# Redesigning a minibinder for sigma-70, side chain by side chain

The surface this binder covers is mostly helical, with oily side chains at its center and charged ones around the rim. It belongs to a Bacteroidia RNA polymerase sigma-70 subunit, or possibly one domain of it. Every structure and binding effect described here is computed, not measured.

The target sequence: MSNDEFKKRFLSFHPLIYRISYSILENRDDADDVAQEVYIKLWEQRSNLENIRNDEAFVVTMTKNLSIDLLRNNHRKTTSIIENKEMVCENREEERMDARNELSHLMKCMSDLPQAQQEVIRLRHFADLSIREIAETTRQTETNIRQLLSRARRAMKEKLNRNGNEYK

The starting binder, 78 residues long: MREVKRYVESLSDEEVEEKIKEFKKHYRKGDVMKAIAALAGDNPPILSYFLNLVRSDSDNPEQAAQFILLAVEIFFLQ

Predicted complex (target, then binder):
């Protein structure tokens, strides 16, 4: 596969790769690193990609796996995640969420959770990890992960009921 | 949300996984109503909630799906 054929086939996936990796990592620099690594791996495998029936599904799976690998590299700077999240949310996601819809309310409820709870929610629902896989990735017990998820769900359920989005 | 609480039953992890599998199957085909029905069943408040999530982000269906799956666990798991 030529460089031009590769770009034509895969370059348009960059926004999707970035959104997936950022939804898991909540860090712009880490998401950029994952995007670079996805393209490196696609290029390395380019002679074998003719067997791929669904490019999007392949790229999504690779992106999720690489995001998890990076997160397991175990030294997340707690402050940089918060700073990057704040910068991204202010410019584009806020305009979409101003529609006062159920999605923006759910995202606000999630953003109000403690960071440990936010992380396990992202790994469970955005990275599709099992409880065991989350425990391994975060170096916690499965029991602790279940407790974090249960607390997160309960807190979100309460917030969804409390914020006055019960239409009268 | 009052009616959502009334109709929501606790489901096992396996039952939730089955709901998720059926949702993904139909959602990828573009059968949005079937996908949401697989999650909400015959529960109008939950059905309405999921429809609003899908409408909120028509340009980003992967994100909408991610948040729908989160809402499934909020409403159906303890």
């Amino acid at each position: 596969m030529s460089n031009d054929e590769f770009k034509k086939r895969f370059l348009s996936f960059h926004p999707l790769i970035y959104r997936i990796s950022y939804s898991i990592l909540e860090n712009r620099d880490d998401a950029d690193d994952v995007a670079q690594e996805v393209y490196i791996k696609l290029w390395e495998q380019r002679s074998n990609l003719e067997n791929i029936r669904n490019d999007e599904a392949f790229v999504v799976t690779m992106t999720k796996n690489l995001s998890i690998d990076l997160l397991r590299n175990n030294h997340r700077k707690t402050t940089s995640i918060i700073e990057n999240k704040e910068m991204v949310c202010e410019n584009r996601e806020e305009e979409r969420m101003d529609a006062r819809n159920e999605l923006s309310h759910l995202m606000k409820c999630m953003s109000d959770l403690p960071q440990a709870q936010q992380e396990v929610i992202r790994l469970r629902h955005f990275a599709d990890l099992s409880i065991r896989e989350i425990a391994e990735t975060t170096r916690q017990t499965e029991t602790n992960i279940r407790q974090l998820l249960s607390r997160a769900r309960r807190a979100m359920k309460e917030k969804l009921n409390r914020n006055g989005n019960e239409y009268k | 949300m009052r009616e959502v609480k009334r109709y929501v039953e606790s489901l096992s992890d396996e039952e939730v996984e089955e709901k998720i599998k059926e949702f993904k199957k139909h959602y990828r085909k573009g059968d949005v109503m079937k996908a949401i029905a697989a999650l909400a069943g015959d529960n109008p408040p939950i059905l309405s909630y999921f429809l609003n999530l899908v409408r909120s982000d028509s340009d980003n269906p992967e994100q909408a799906a991610q948040f729908i799956l989160l809402a499934v666990e909020i409403f159906f798991l303890q």

The binder's fourth helix lies against the target's E102 and L103, while its fifth runs from L103 past H125 to R153. Every substitution is in the binder, and each mutant is built on, and compared with, the best design so far.

## L69H/I74W

In the fifth helix, L69 grazes the target's H125, and I74 rests against the target's R153, M156, K157 and L160. Does L69H/I74W bind more tightly? No, less tightly, the prediction says. No reliable pose emerges. Tryptophan may crowd the site, but either substitution could be responsible.

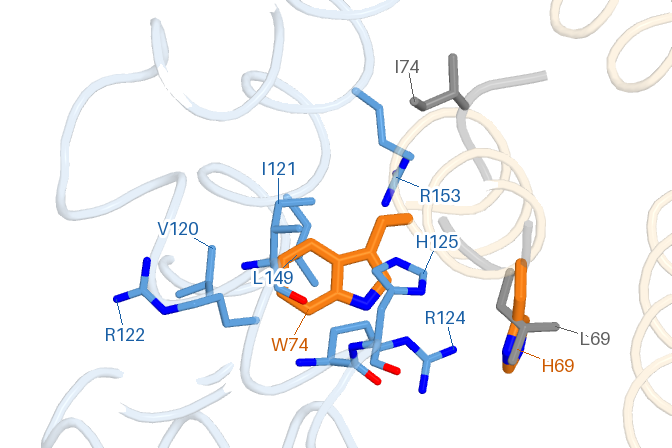
L69H/I74W overlaid on the earlier pose near the target's H125 and R153, with old side chains gray, new ones orange and target residues blue. Dashes in these pictures mark polar contacts in a single prediction; some don't hold up in repeat predictions, and the text doesn't count them.

## L70Q/Q78Y

L70, also in the fifth helix, nestles against the target's I121, H125 and M156, while terminal Q78 brushes the target's R153. Does L70Q/Q78Y make the binder stick better? No, predicted binding gets worse, and its placement becomes uncertain. A polar amide probably suits leucine's oily surroundings poorly, though Q78Y may contribute.

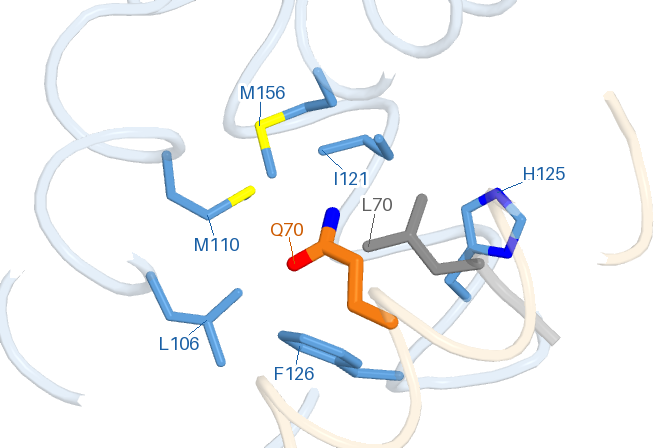
L70Q among the target's I121, H125 and M156.

## L70F

Here L70 alone changes, at the same spot against the target's I121, H125 and M156. Does L70F weaken or strengthen the association? It is predicted to weaken it, leaving no trustworthy pose. Phenylalanine is hydrophobic too, so its size or shape may be the obstacle in this design.

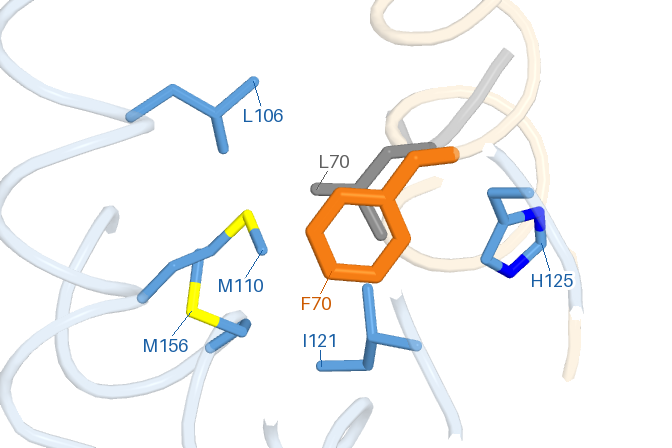
L70F beside the target's L106, I121 and H125.

## Q63V

Q63, early in the fifth helix, only skims the target's L103 and M107. Which way would Q63V move binding? Probably nowhere, as the prediction stays flat. The pose shifts, so valine meets the target's R19 and binder D57 forms a salt bridge with that arginine. Binder L70 loses the target's M156, perhaps canceling the gain.

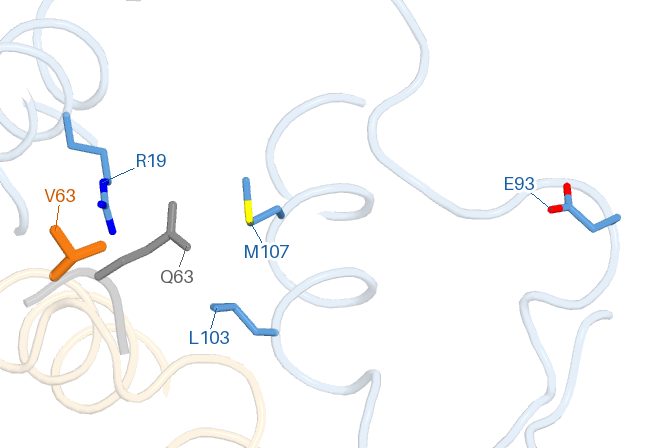
Q63V with the target's R19, L103 and M107.

## L70E

L70 still sits against the target's I121, H125 and M156. Does L70E tighten the grip? No, the modeled grip is looser, with no dependable pose. Burying a carboxylate among largely nonpolar side chains likely costs it its water without supplying a good partner.

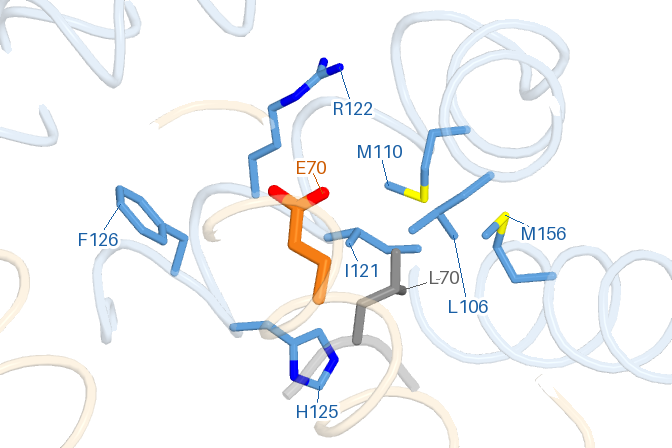
L70E near the target's I121, H125 and M156.

## K5S/L70D

K5, in the first helix, barely reaches the target's N161, whereas L70 leans on the target's I121, H125 and M156. Does K5S/L70D improve binding? No, it is expected to hurt, and the binder finds no convincing position. Aspartate is the likelier culprit, given what glutamate does here, but it is not tested alone.

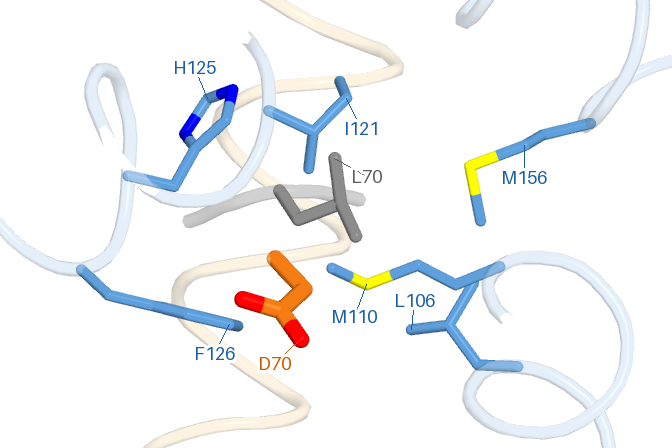
L70D overlaid on the earlier pose near the target's I121, H125 and M156.

## K24R/I74V

K24, in the second helix, lightly touches the target's D128, and I74 fills the space by the target's R153, M156, K157 and L160. Is the association stronger or weaker with K24R/I74V? Weaker, by prediction, without a reliable pose. Both substitutions are conservative. Valine's missing carbon might leave a gap, but the arginine cannot be ruled out.

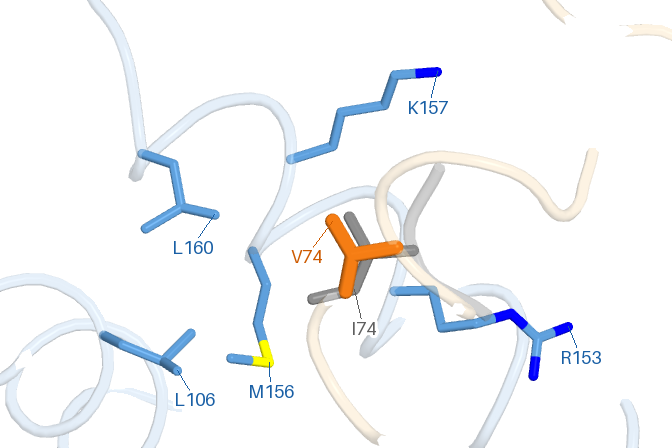
I74V beside the target's R153, M156, K157 and L160.

## I74E

Now I74 changes alone, at its seat among the target's R153, M156, K157 and L160. Where would I74E send binding? Downward, most likely, and the model settles on no clear pose. The nearby positive charges might seem to invite glutamate, but this site probably needs nonpolar packing against their carbon stems and the neighboring methionine and leucine.

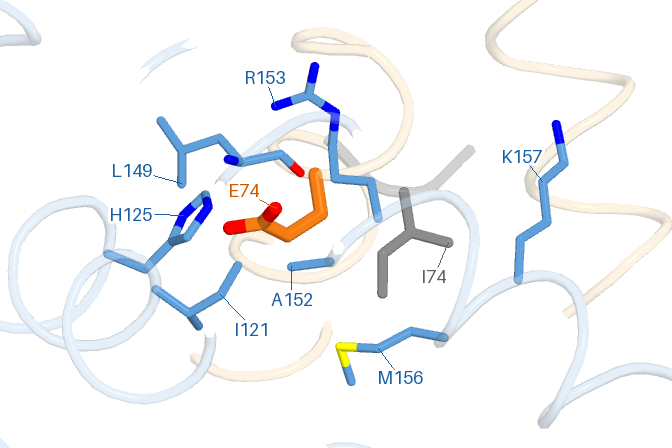
I74E overlaid on the earlier pose near the target's R153, M156 and K157.

## Q63H

Q63 has only its glancing contact with the target's L103 and M107. Does Q63H bind more tightly? No, about as tightly in the prediction. Histidine makes no lasting contact, and glutamine apparently offers little to lose.

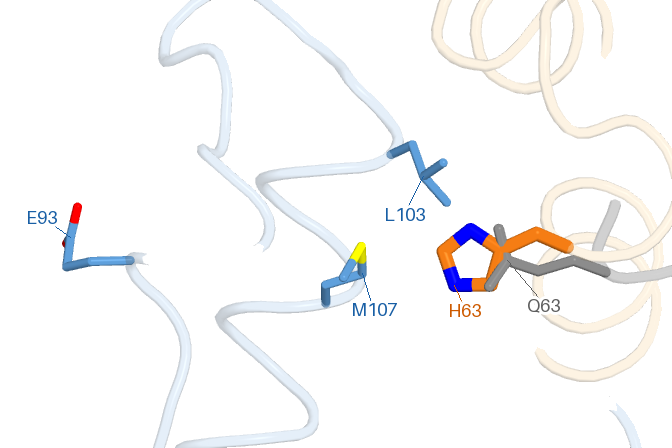
Q63H near the target's L103 and M107.

## Q63W

The same Q63, at the fringe of the target's L103 and M107, becomes tryptophan. Does Q63W help the binder stick? Yes, predicted binding improves greatly, making this the best design so far.

In a shifted pose, W63 lies against the target's L16, I20, K64 and F126 and makes a backbone hydrogen bond with the target's E56. Binder D57 gains a salt bridge to the target's R19 and binder E62 a hydrogen bond to the target's N54, while binder L70 lets go of the target's M156. Q63V makes that salt bridge too, so the likelier advantage is a broad ring reaching nonpolar surface that valine and histidine miss.

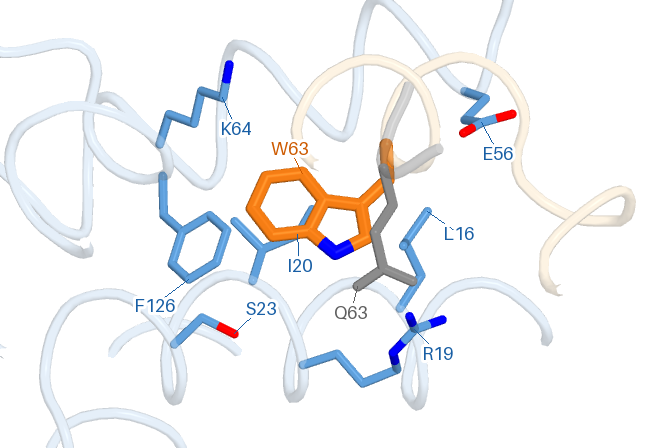
Q63W near the target's L16, I20, K64 and F126, with the old binder overlaid on the new pose.

## P61E/E73H

With W63 in place, P61 touches the target's E56. E73, further along the fifth helix, makes a salt bridge with the target's R124 and a hydrogen bond with its H125. Does P61E/E73H weaken or strengthen the association? Neither, according to the prediction. In a different pose, E61 has no stable partner and H73 simply rests on the target's H125. The lost polar bonds seem dispensable, unless the new pose compensates.

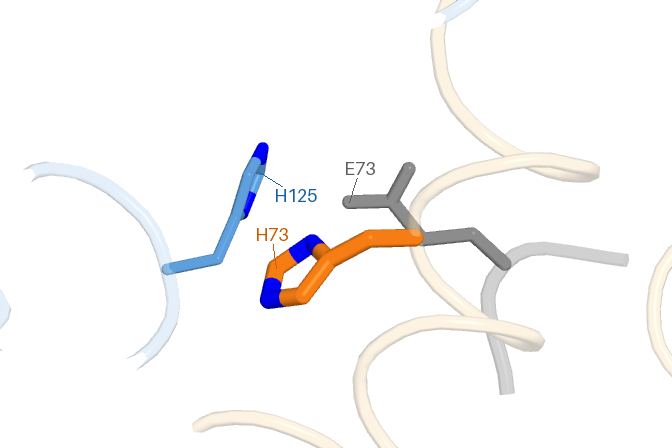
E73H beside the target's H125, with the old binder overlaid on the new pose.

## L70M

In the W63 design, L70 contacts the target's L106, I121 and H125. Which direction would L70M take binding? Down, the model suggests. Methionine keeps the target's L106 and H125 and adds M110 and F126, but gives up I121. As the pose shifts, the binder's fourth helix loses packing on the target's E102 and L103, and binder E3 approaches the like-charged E102. Those costs may outweigh the gains, which include a salt bridge from binder K24 to the target's D128.

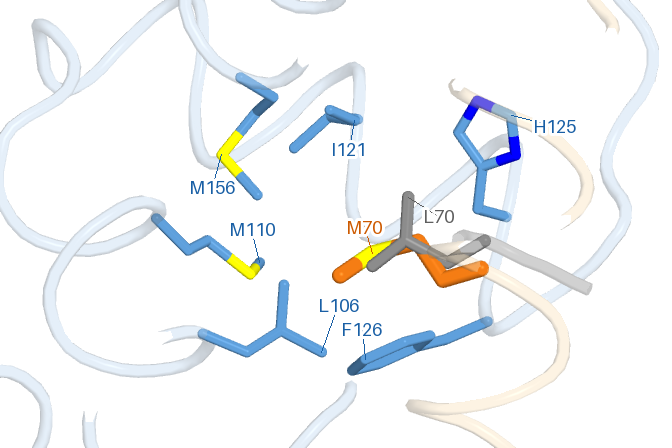
L70M among the target's L106, M110, H125 and F126.

## R6G

R6, in the first helix, rests on Y167 near the target's C-terminus. Is R6G a tighter binder? No, its computed binding is about the same. Glycine holds no steady contact, suggesting that this peripheral touch matters little.

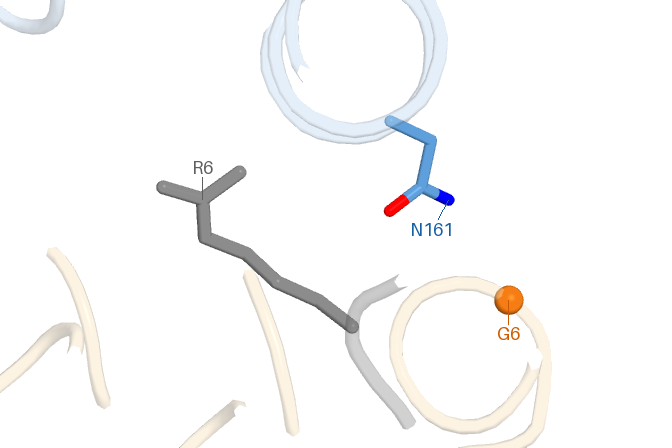
R6G with the target's N161, the old binder overlaid on the new pose.

## R6K/L70V

R6 touches the target's Y167, and L70 its L106, I121 and H125. Does R6K/L70V stick any better? No, predicted binding stays roughly where it is. Lysine has no lasting contact, and valine sits on the target's H125 and F126. The pose shifts, breaking binder D57's salt bridge but bringing binder M1 onto the target's E102, L106 and L160, which may offset the smaller side chain.

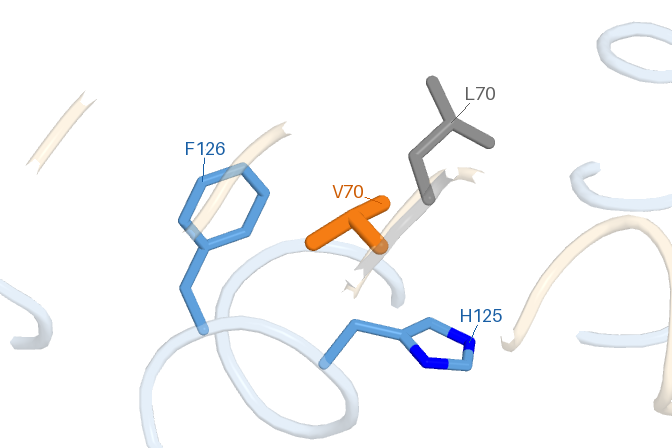
L70V by the target's H125 and F126, with the old binder overlaid on the new pose.

## D57Y/F67W

D57, in the loop before the fifth helix, pairs with the target's R19. F67, within that helix, covers the target's L103, L106, M107 and F126. Does D57Y/F67W strengthen or weaken the association? It strengthens it in the prediction, and becomes the best design so far.

Y57 trades the salt bridge for packing on the target's L103 and M107. W67 leaves L103 and reaches the target's M110, keeping its other partners. The pose shifts, and binder M1 settles on the target's E102 and L103. Together the rings plausibly cover the oily patch more fully, though neither can be credited alone.

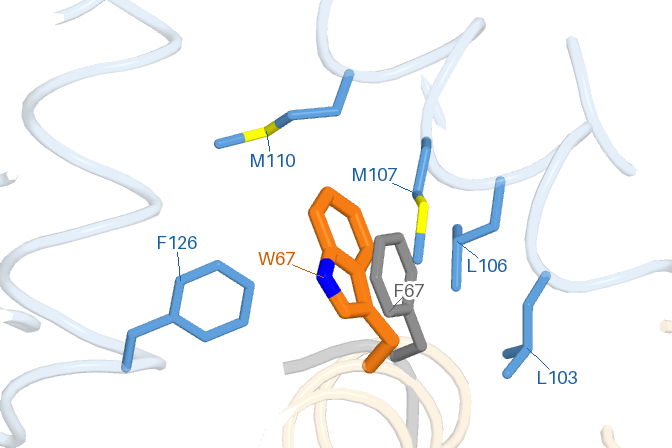
F67W near the target's L106, M107, M110 and F126, with the old binder overlaid on the new pose.

## L70F

In the design carrying Y57, W63 and W67, L70 touches the target's I121, H125 and F126. Which way would binding move with L70F here? Upward, the prediction says, so this is now the best design so far.

F70 keeps those partners and adds the target's L106 and M156. Binder S56 gains a backbone hydrogen bond with the target's R100, and binder L53 reaches the target's A99. The same substitution hurts in the starting design, so the intervening changes have probably repositioned the helix to accommodate a ring.

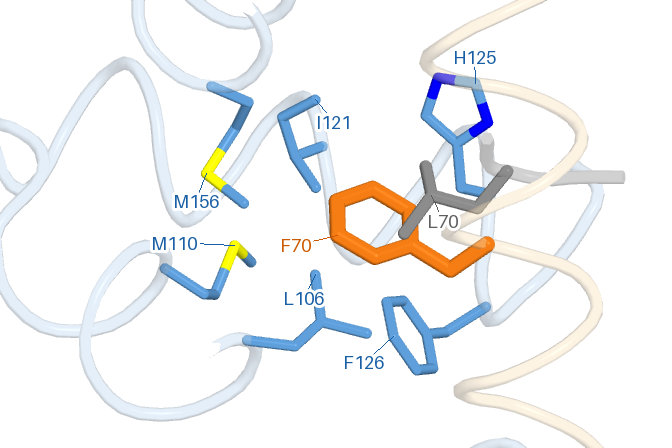
L70F among the target's L106, I121, H125, F126 and M156.

## R55L/F75W

R55, in the fourth helix, has no steady partner, and F75, in the fifth, rests on the target's L160. Does R55L/F75W hold on more tightly? No, just as tightly in the model. Leucine grazes the target's R96, and tryptophan adds the target's K157 and N161. These contacts lie along the polar rim, where extra coverage may be worth little.

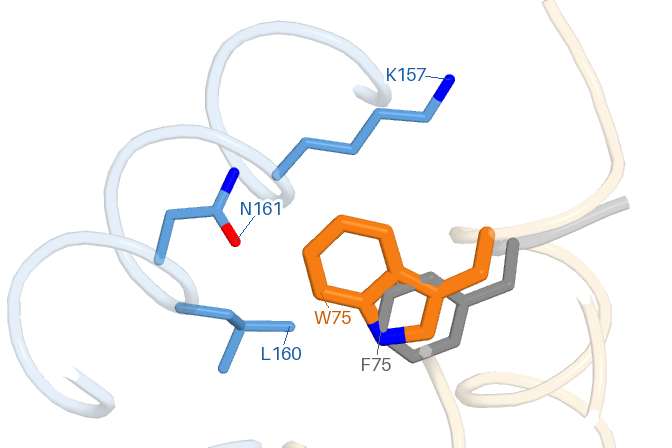
F75W beside the target's K157, L160 and N161.

## S56R

S56, in the fourth helix, sits against the target's A99 and R100, with a backbone hydrogen bond to the latter. Does S56R make the binder stick better? No, predicted binding worsens. Arginine touches both residues, but the hydrogen bond disappears, as does binder L53's contact with the target's A99. A long, positive side chain beside the target's own arginine may push the helices apart.

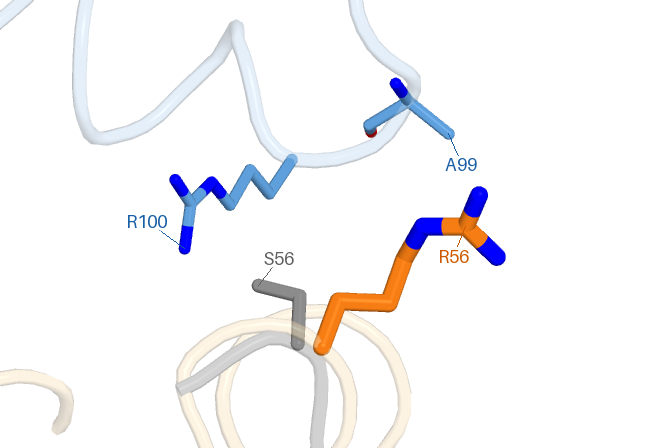
S56R by the target's A99 and R100, with the old binder overlaid on the new pose.

## The resulting design

The overall best is D57Y/Q63W/F67W/L70F. It has a confidently modeled interface and is predicted to bind far better than the starting design.

Its sequence: MREVKRYVESLSDEEVEEKIKEFKKHYRKGDVMKAIAALAGDNPPILSYFLNLVRSYSDNPEWAAQWILFAVEIFFLQ

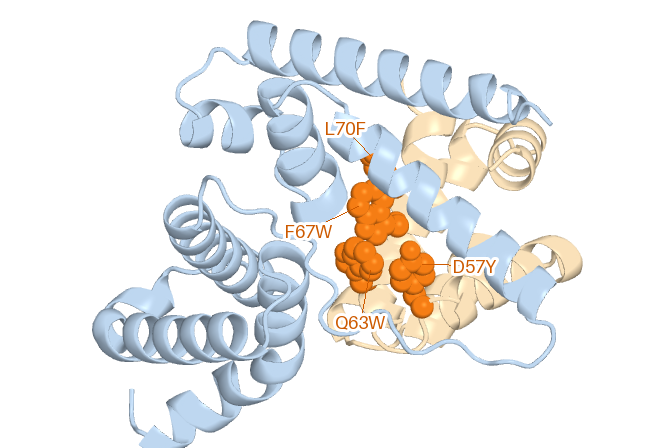
The final complex, with the target pale blue, the binder pale orange and the side chains that differ from the start as orange spheres.

## What this target wants from a binder

The predictions favor aromatic side chains over the target's hydrophobic center: binder Y57 on the target's L103 and M107, W67 on its L106, M107, M110 and F126, and F70 between its L106, I121, H125 and M156. Phenylalanine at 70 helps only after the other substitutions are in place. Tryptophan at 63 gives the largest predicted step, yet is not among the final model's main contacts, so its lasting role is uncertain.

Around that core, the predictions favor keeping isoleucine at binder position 74, against the target's R153, M156 and K157, and a small serine at 56, against its A99 and R100. Binder positions 6, 55, 61, 73 and 75 look more forgiving. The things to avoid are acidic side chains at 70 or 74, methionine and probably glutamine at 70, and arginine at 56.